# A minibinder against a DsrE family protein

Our target was a DsrE family protein from Cryobacterium, or possibly one domain of it.

The target sequence: MNAVYGSALQSVPQLLLHVLGSDEASVAAGLQVVRNAHHGFATASTIALVIQGRAVQFLAANSGLGDEINTALALPGVSVVACENSLRSVDLSVHDLGIGVSSTPAAVVFLAQSQLEGWAYVRI

The site ran from the end of a helix, through a loop, onto neighbouring strands and across to another exposed loop. Our starting point was a minibinder of 66 residues.

The starting sequence: NLSVSEEEIQSVSKEAQTYLRIFPNNPLLKTREDLILFFEKLIDKVPDDPDLQAIAKRLLSYVEAQ

The binder presented its second helix, its third helix and the loop between them. The second helix lay against the target's N70 to G77, the loop reached the strands around S79 and S102, and the third helix covered V94 to G100.

Every structure and every change in binding here came from a computational prediction, and none was observed experimentally. In each round, a script made mutations in the best design so far, which I'll call the template.

## The third helix and its neighbours

Round 1 changed L to T at position 28, K to Y at position 41 and K to W at position 45. Predicted binding was much weaker. The binder's L28 had rested on the target's S79, S102 and F110, while both lysines had lain against I99, with K41 also hydrogen bonding to the target's backbone. The variant had no reliable docked structure, and we could not single out one mutation as the cause.

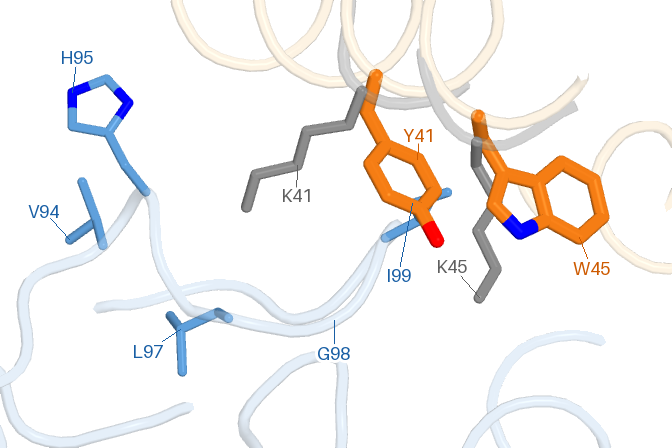
K to Y at position 41 and K to W at position 45, laid onto the earlier pose near V94 to I99, with old side chains gray, new ones orange and target residues blue. In every panel, a dashed line is a polar contact in that particular model; the text goes by what most predictions agree on, which may be fewer bonds.

In round 2, L to K at position 37 was predicted to impair binding. This leucine on the third helix had only grazed the target's V94 and H95. The lysine made no lasting contact, and the binder's K41 lost its packing on H95, although P27 gained some on S79. Perhaps a nonpolar side chain here helped seat the helix.

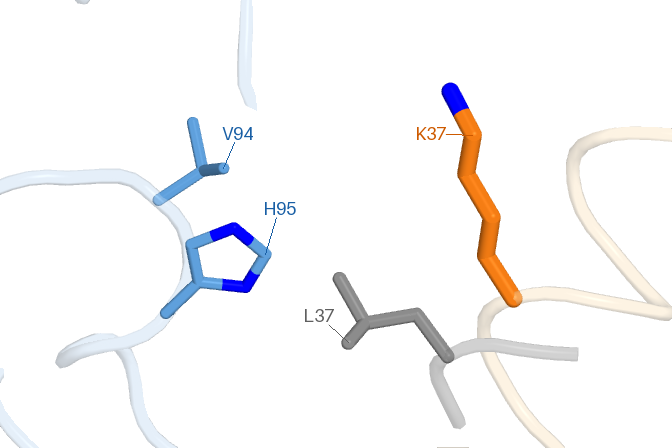
L to K at position 37, beside the target's V94 and H95.

Round 3 tried K to L at position 41 on its own, and predicted binding was far weaker. The lysine had done two jobs: it packed against the target's H95 and I99, and it hydrogen bonded to the backbone of V94 and L97. Leucine offers a nonpolar surface but has no amino group to give to backbone carbonyls. That may be why no convincing complex emerged.

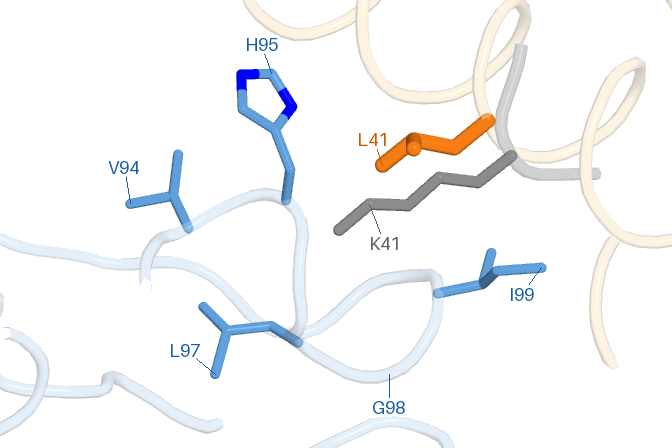
K to L at position 41, with the target's V94, H95 and L97 to I99.

## The second helix and the connecting loop

Round 4 combined Y to D at position 19, I to F at position 22 and N to Q at position 26, which was predicted to impair binding severely. In the template, Y19 had covered the target's I99, I22 had sat on L73 and A74, and N26 had touched S79 and bonded to the backbone of G100. A new charge, a bulkier ring or a longer amide could each have upset that fit, and the variant's placement was too uncertain to tell us which.

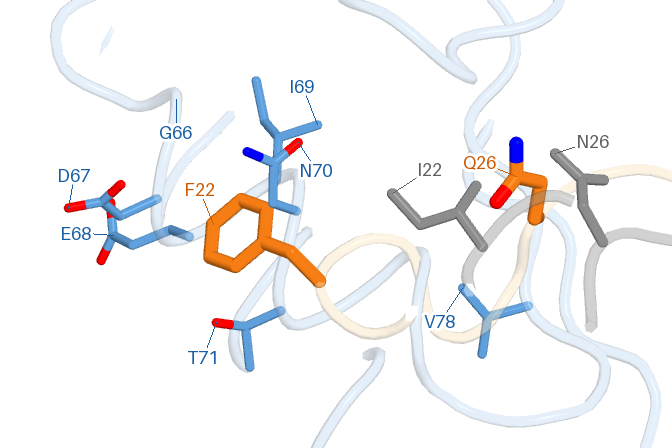
I to F at position 22 and N to Q at position 26, laid onto the earlier pose near the target's G66 to T71 and V78.

Round 5 brought S to E at position 3, L to M at position 28 and T to S at position 31. Predicted binding was stronger, and this became the template. Positions 3 and 31 had no steady contact with the target, before or after. M28 kept leucine's contacts with the target's S79, S102 and F110 and also reached V81. A longer, unbranched side chain plausibly fitted that surface better, but methionine was never tested alone.

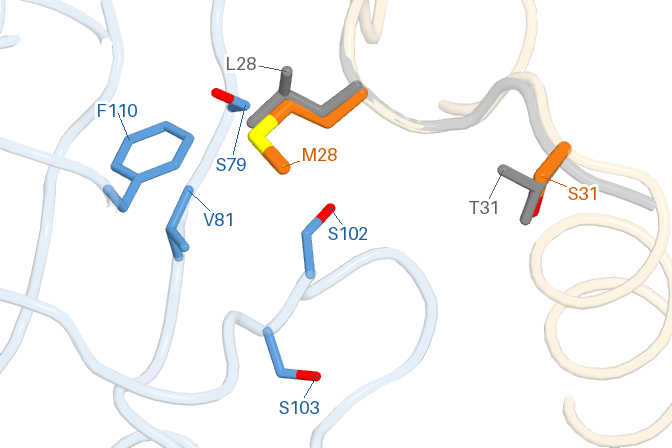
L to M at position 28 and T to S at position 31, with the target's S79, V81, S102 and F110.

With K to D at position 30 in round 6, predicted binding became much weaker. This loop lysine had no regular partner on the target, yet the variant could not be docked with confidence. The contacts did not explain it. Reversing the charge may have disturbed the loop or the wider electrostatics.

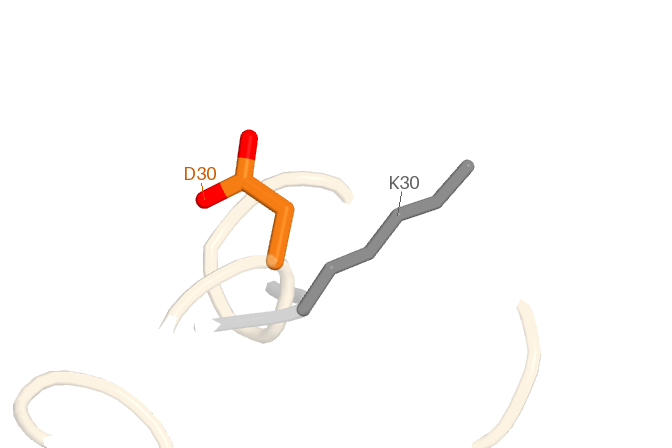
K to D at position 30, laid onto the earlier pose, with no target residue close enough to draw.

In round 7, P to G at position 27 gave weaker predicted binding. The proline had rested against the target's G77, and glycine lost that contact. Glycine also frees a backbone that proline restrains, so the loop may have lost some of its shape.

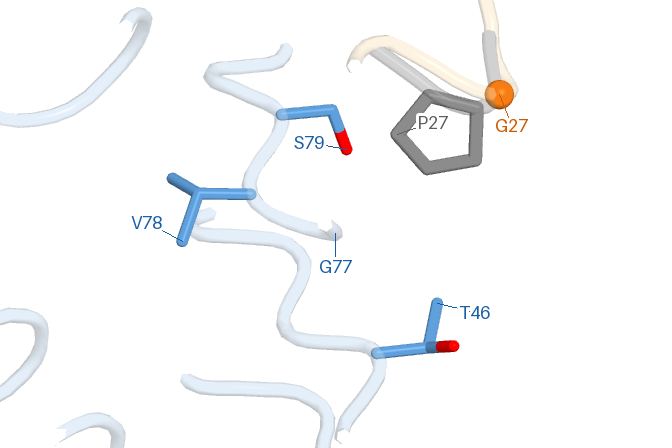
P to G at position 27, near the target's T46 and G77 to S79.

## Along the third helix

Round 8, D to S at position 34, left predicted binding essentially unchanged. Neither side chain engaged the target, which fitted the outcome. The template kept its aspartate.

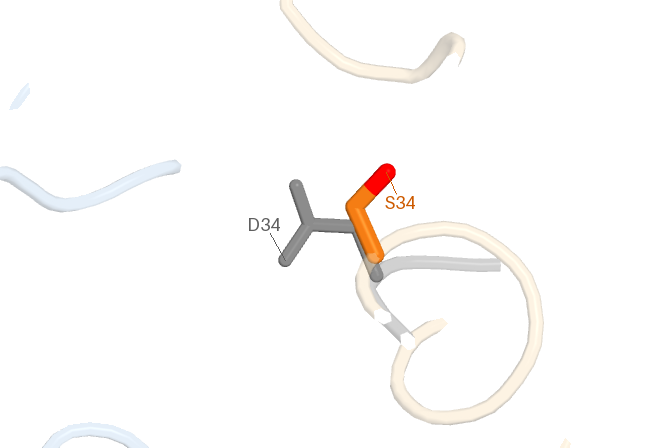
D to S at position 34, with no target residue close enough to draw.

Round 9 made L to K at position 42 and was predicted to impair binding greatly. The leucine had just brushed the target's I99, and with lysine there was no dependable pose. So light a contact hardly accounted for that. I suspect the leucine also supported the binder's own packing, where a charge would be costly.

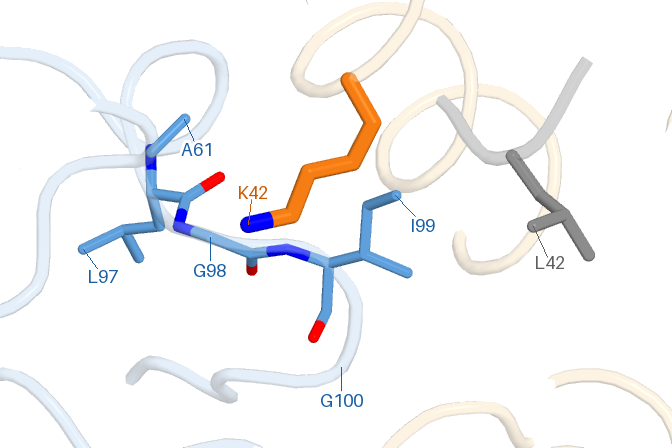
L to K at position 42, laid onto the earlier pose near the target's A61 and L97 to G100.

## Where the second helix meets the loop

In round 10, N to R at position 25 was predicted to improve binding, and we carried it forward. Like the asparagine, arginine hydrogen bonded to the backbone of the target's A74, packed on P76 and kept a backbone-to-backbone bond with G77. It actually gave up packing on A74 and L75, so the contacts offered no obvious reason for the gain. Arginine may suit the exposed carbonyls at the end of that target helix.

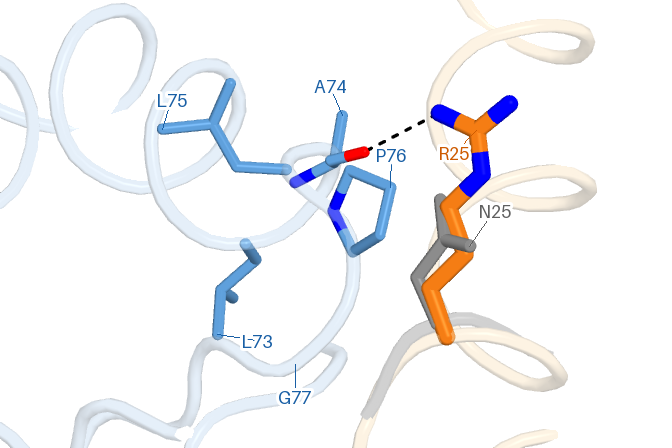
N to R at position 25, against the target's L73 to G77.

Next door, round 11 changed P to E at position 24. Predicted binding was stronger again, giving us a new template. Neither residue held a contact with the target, but things moved nearby. The binder's Y19 gained a hydrogen bond to the target's N70, and I22 now packed on it too, while T18 let go of N70 and N26 of S79. Removing proline may have let the helix settle differently.

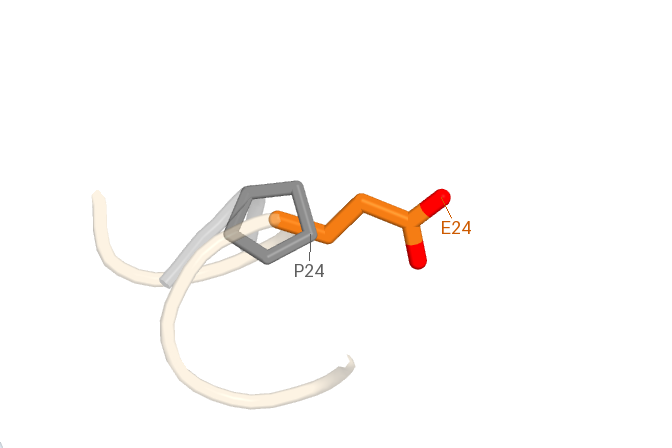
P to E at position 24, with no target residue close enough to draw.

Round 12 put P to D at position 27, and predicted binding was weaker. Aspartate only skimmed the target's T46, G77 and S79, and the binder's R25 lost its backbone bond to G77. Taken with the glycine result, this suggested that proline's ring both supplied packing and held the loop in register.

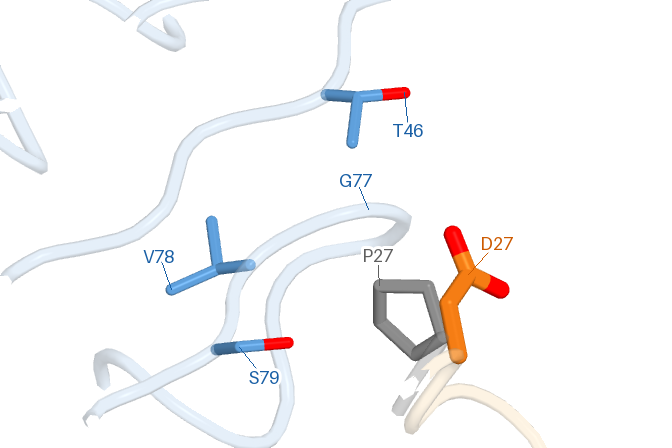
P to D at position 27, near the target's T46 and G77 to S79.

## Across the binding face

In round 13, F to V at position 38 was predicted to impair binding sharply. The phenylalanine on the third helix had covered the target's I99 and G100, which valine could scarcely reach. The bond from the binder's Y19 to N70 disappeared as well. Glycine leaves the target's backbone exposed, and a broad ring probably covered it in a way a short side chain could not.

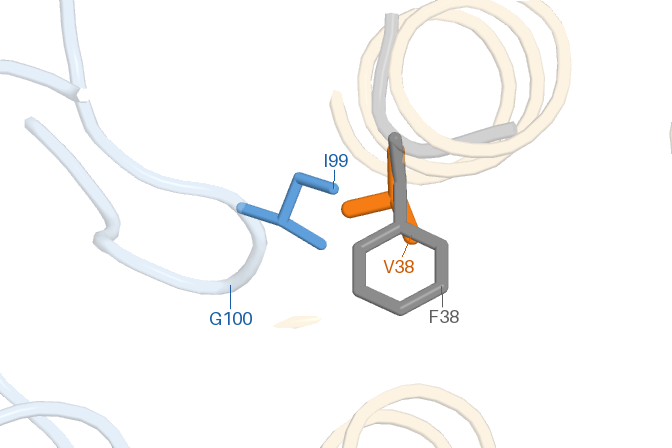
F to V at position 38, facing the target's I99 and G100.

Round 14 joined I to V at position 22, R to M at position 25 and M to V at position 28. Predicted binding was far weaker. The valines shortened the side chains that had reached the target's N70, L73 and A74 and its strand surface, and methionine lacked arginine's hydrogen bond donors. With no trustworthy complex, we could not separate these effects.

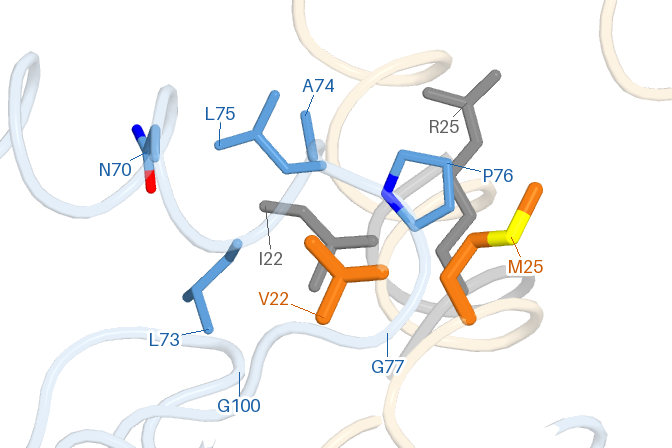
R to M at position 25 and I to V at position 22, with the target's N70, L73 to G77 and G100.

For round 15, the mutations were P to W at position 27, L to V at position 37 and F to R at position 38, and predicted binding was much weaker. The template had P27 on the target's G77, L37 by now packed on V94 and H95, and F38 over I99 and G100. The variant found no clear docking position. Putting a charge in place of that ring was one plausible cause among several.

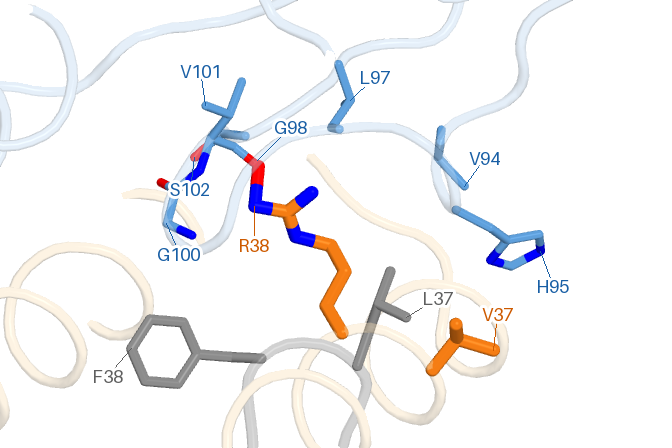
F to R at position 38 and L to V at position 37, near the target's V94, H95, L97, G98 and G100 to S102.

Round 16 took M to L at position 28, L to A at position 37 and F to S at position 38. Together they were predicted to impair binding heavily, and the pose was unresolved. Leucine at 28 had been compatible with docking in the starting design. Suspicion therefore fell on the other mutations, which stripped away nonpolar bulk facing the target's V94, H95 and I99.

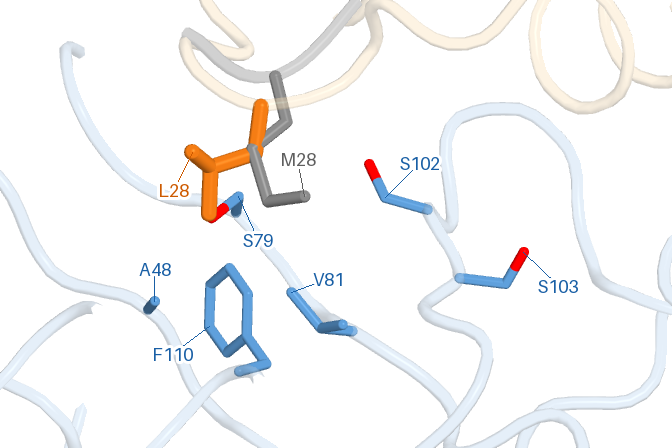
M to L at position 28, with the target's S79, V81, S102 and F110.

In round 17 we had R to E at position 25, F to I at position 38 and K to Y at position 41. Predicted binding came out far weaker, with no credible placement. Glutamate could not donate arginine's bond to the target's A74, isoleucine lacked the flat ring over G100, and tyrosine replaced the amino group that had reached V94 and L97. Any of these could have contributed.

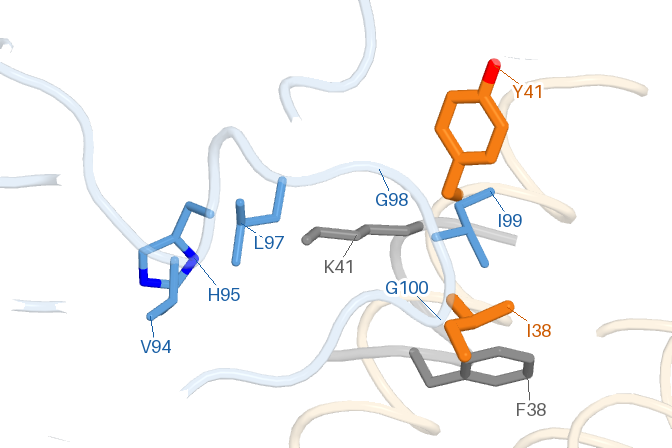
K to Y at position 41 and F to I at position 38, laid onto the earlier pose near the target's V94 to G100.

## The second helix and the target's N70 to G77

Round 18 changed Y to F at position 19, I to V at position 22 and P to K at position 27. Predicted binding was much weaker, and the binder shifted on the target. F19 still packed on I99 but had no hydroxyl for N70. V22 kept L73 and A74 while losing N70, and K27 made no stable contact.

The binder's N26 traded its bond to G100 for bonds to the backbone of L73, L75 and G77. Meanwhile R25 lost its backbone bond to G77, and M28 left S79. The new hydrogen bonds apparently did not make up for the lost arrangement.

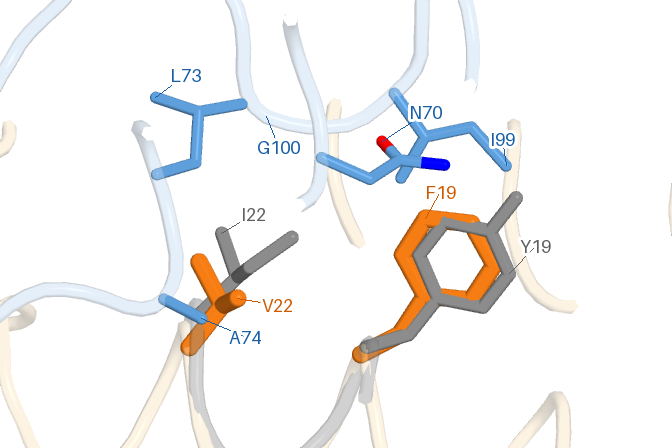
I to V at position 22 and Y to F at position 19, with the target's N70, L73, A74, I99 and G100.

In round 19, R to I at position 25 was predicted to impair binding badly. Isoleucine packed on the target's A74, L75 and P76, and the binder's P27 picked up V78, but the hydrogen bonds to A74 and G77 were both gone. Asparagine and arginine had each kept them, so those bonds seemed to matter more here than added packing.

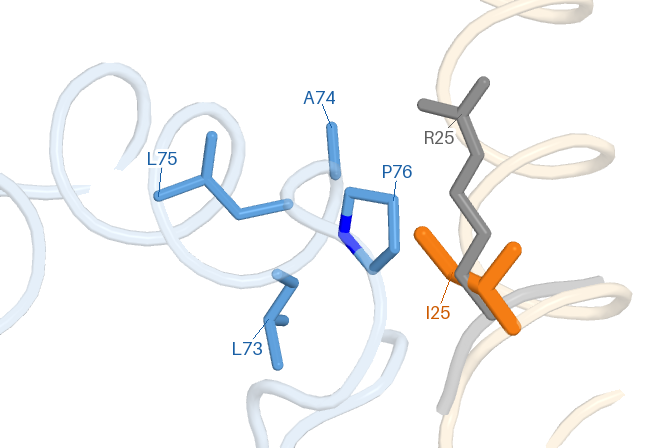
R to I at position 25, against the target's L73 to P76.

## The interface as a whole

The best design was the template from round 11. It carried S to E at position 3, P to E at position 24, N to R at position 25, L to M at position 28 and T to S at position 31. Its predicted binding was much stronger than the starting design's, and its interface was modelled with confidence.

The final sequence: NLEVSEEEIQSVSKEAQTYLRIFERNPMLKSREDLILFFEKLIDKVPDDPDLQAIAKRLLSYVEAQ

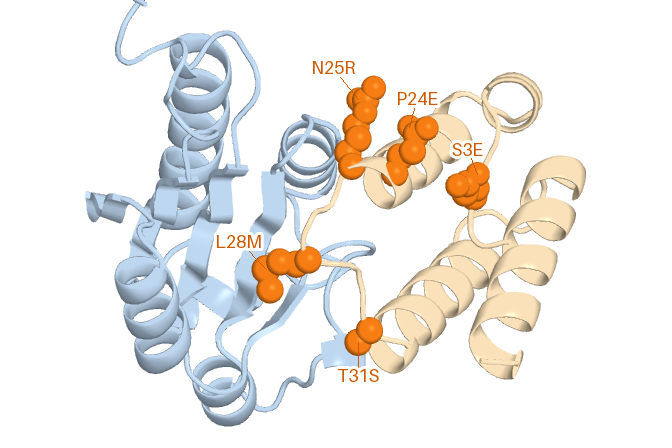
The final complex, with the target pale blue, the binder pale orange and the side chains that differ from the start as orange spheres.

So what did this target want? The predictions favored hydrogen bond donors for its exposed backbone, with nonpolar packing between them. On the binder, that meant lysine at 41 for the target's V94 and L97, and arginine at 25 for A74. It also meant a large aromatic side chain at 38, over I99 and G100, and proline at 27, against G77.

The evidence was less direct for methionine at 28 on the strand surface, Y19 and I22 around the target's N70, and N26 at G100, since these were only changed in combination. Beside and away from the main contacts, the predictions favored leucines at 37 and 42, lysine over aspartate at 30, and glutamate over proline at 24. They argued against swapping the donors at 25 and 41 for nonpolar side chains, shrinking the ring at 38, replacing the proline at 27, or putting a charge where those leucines sat.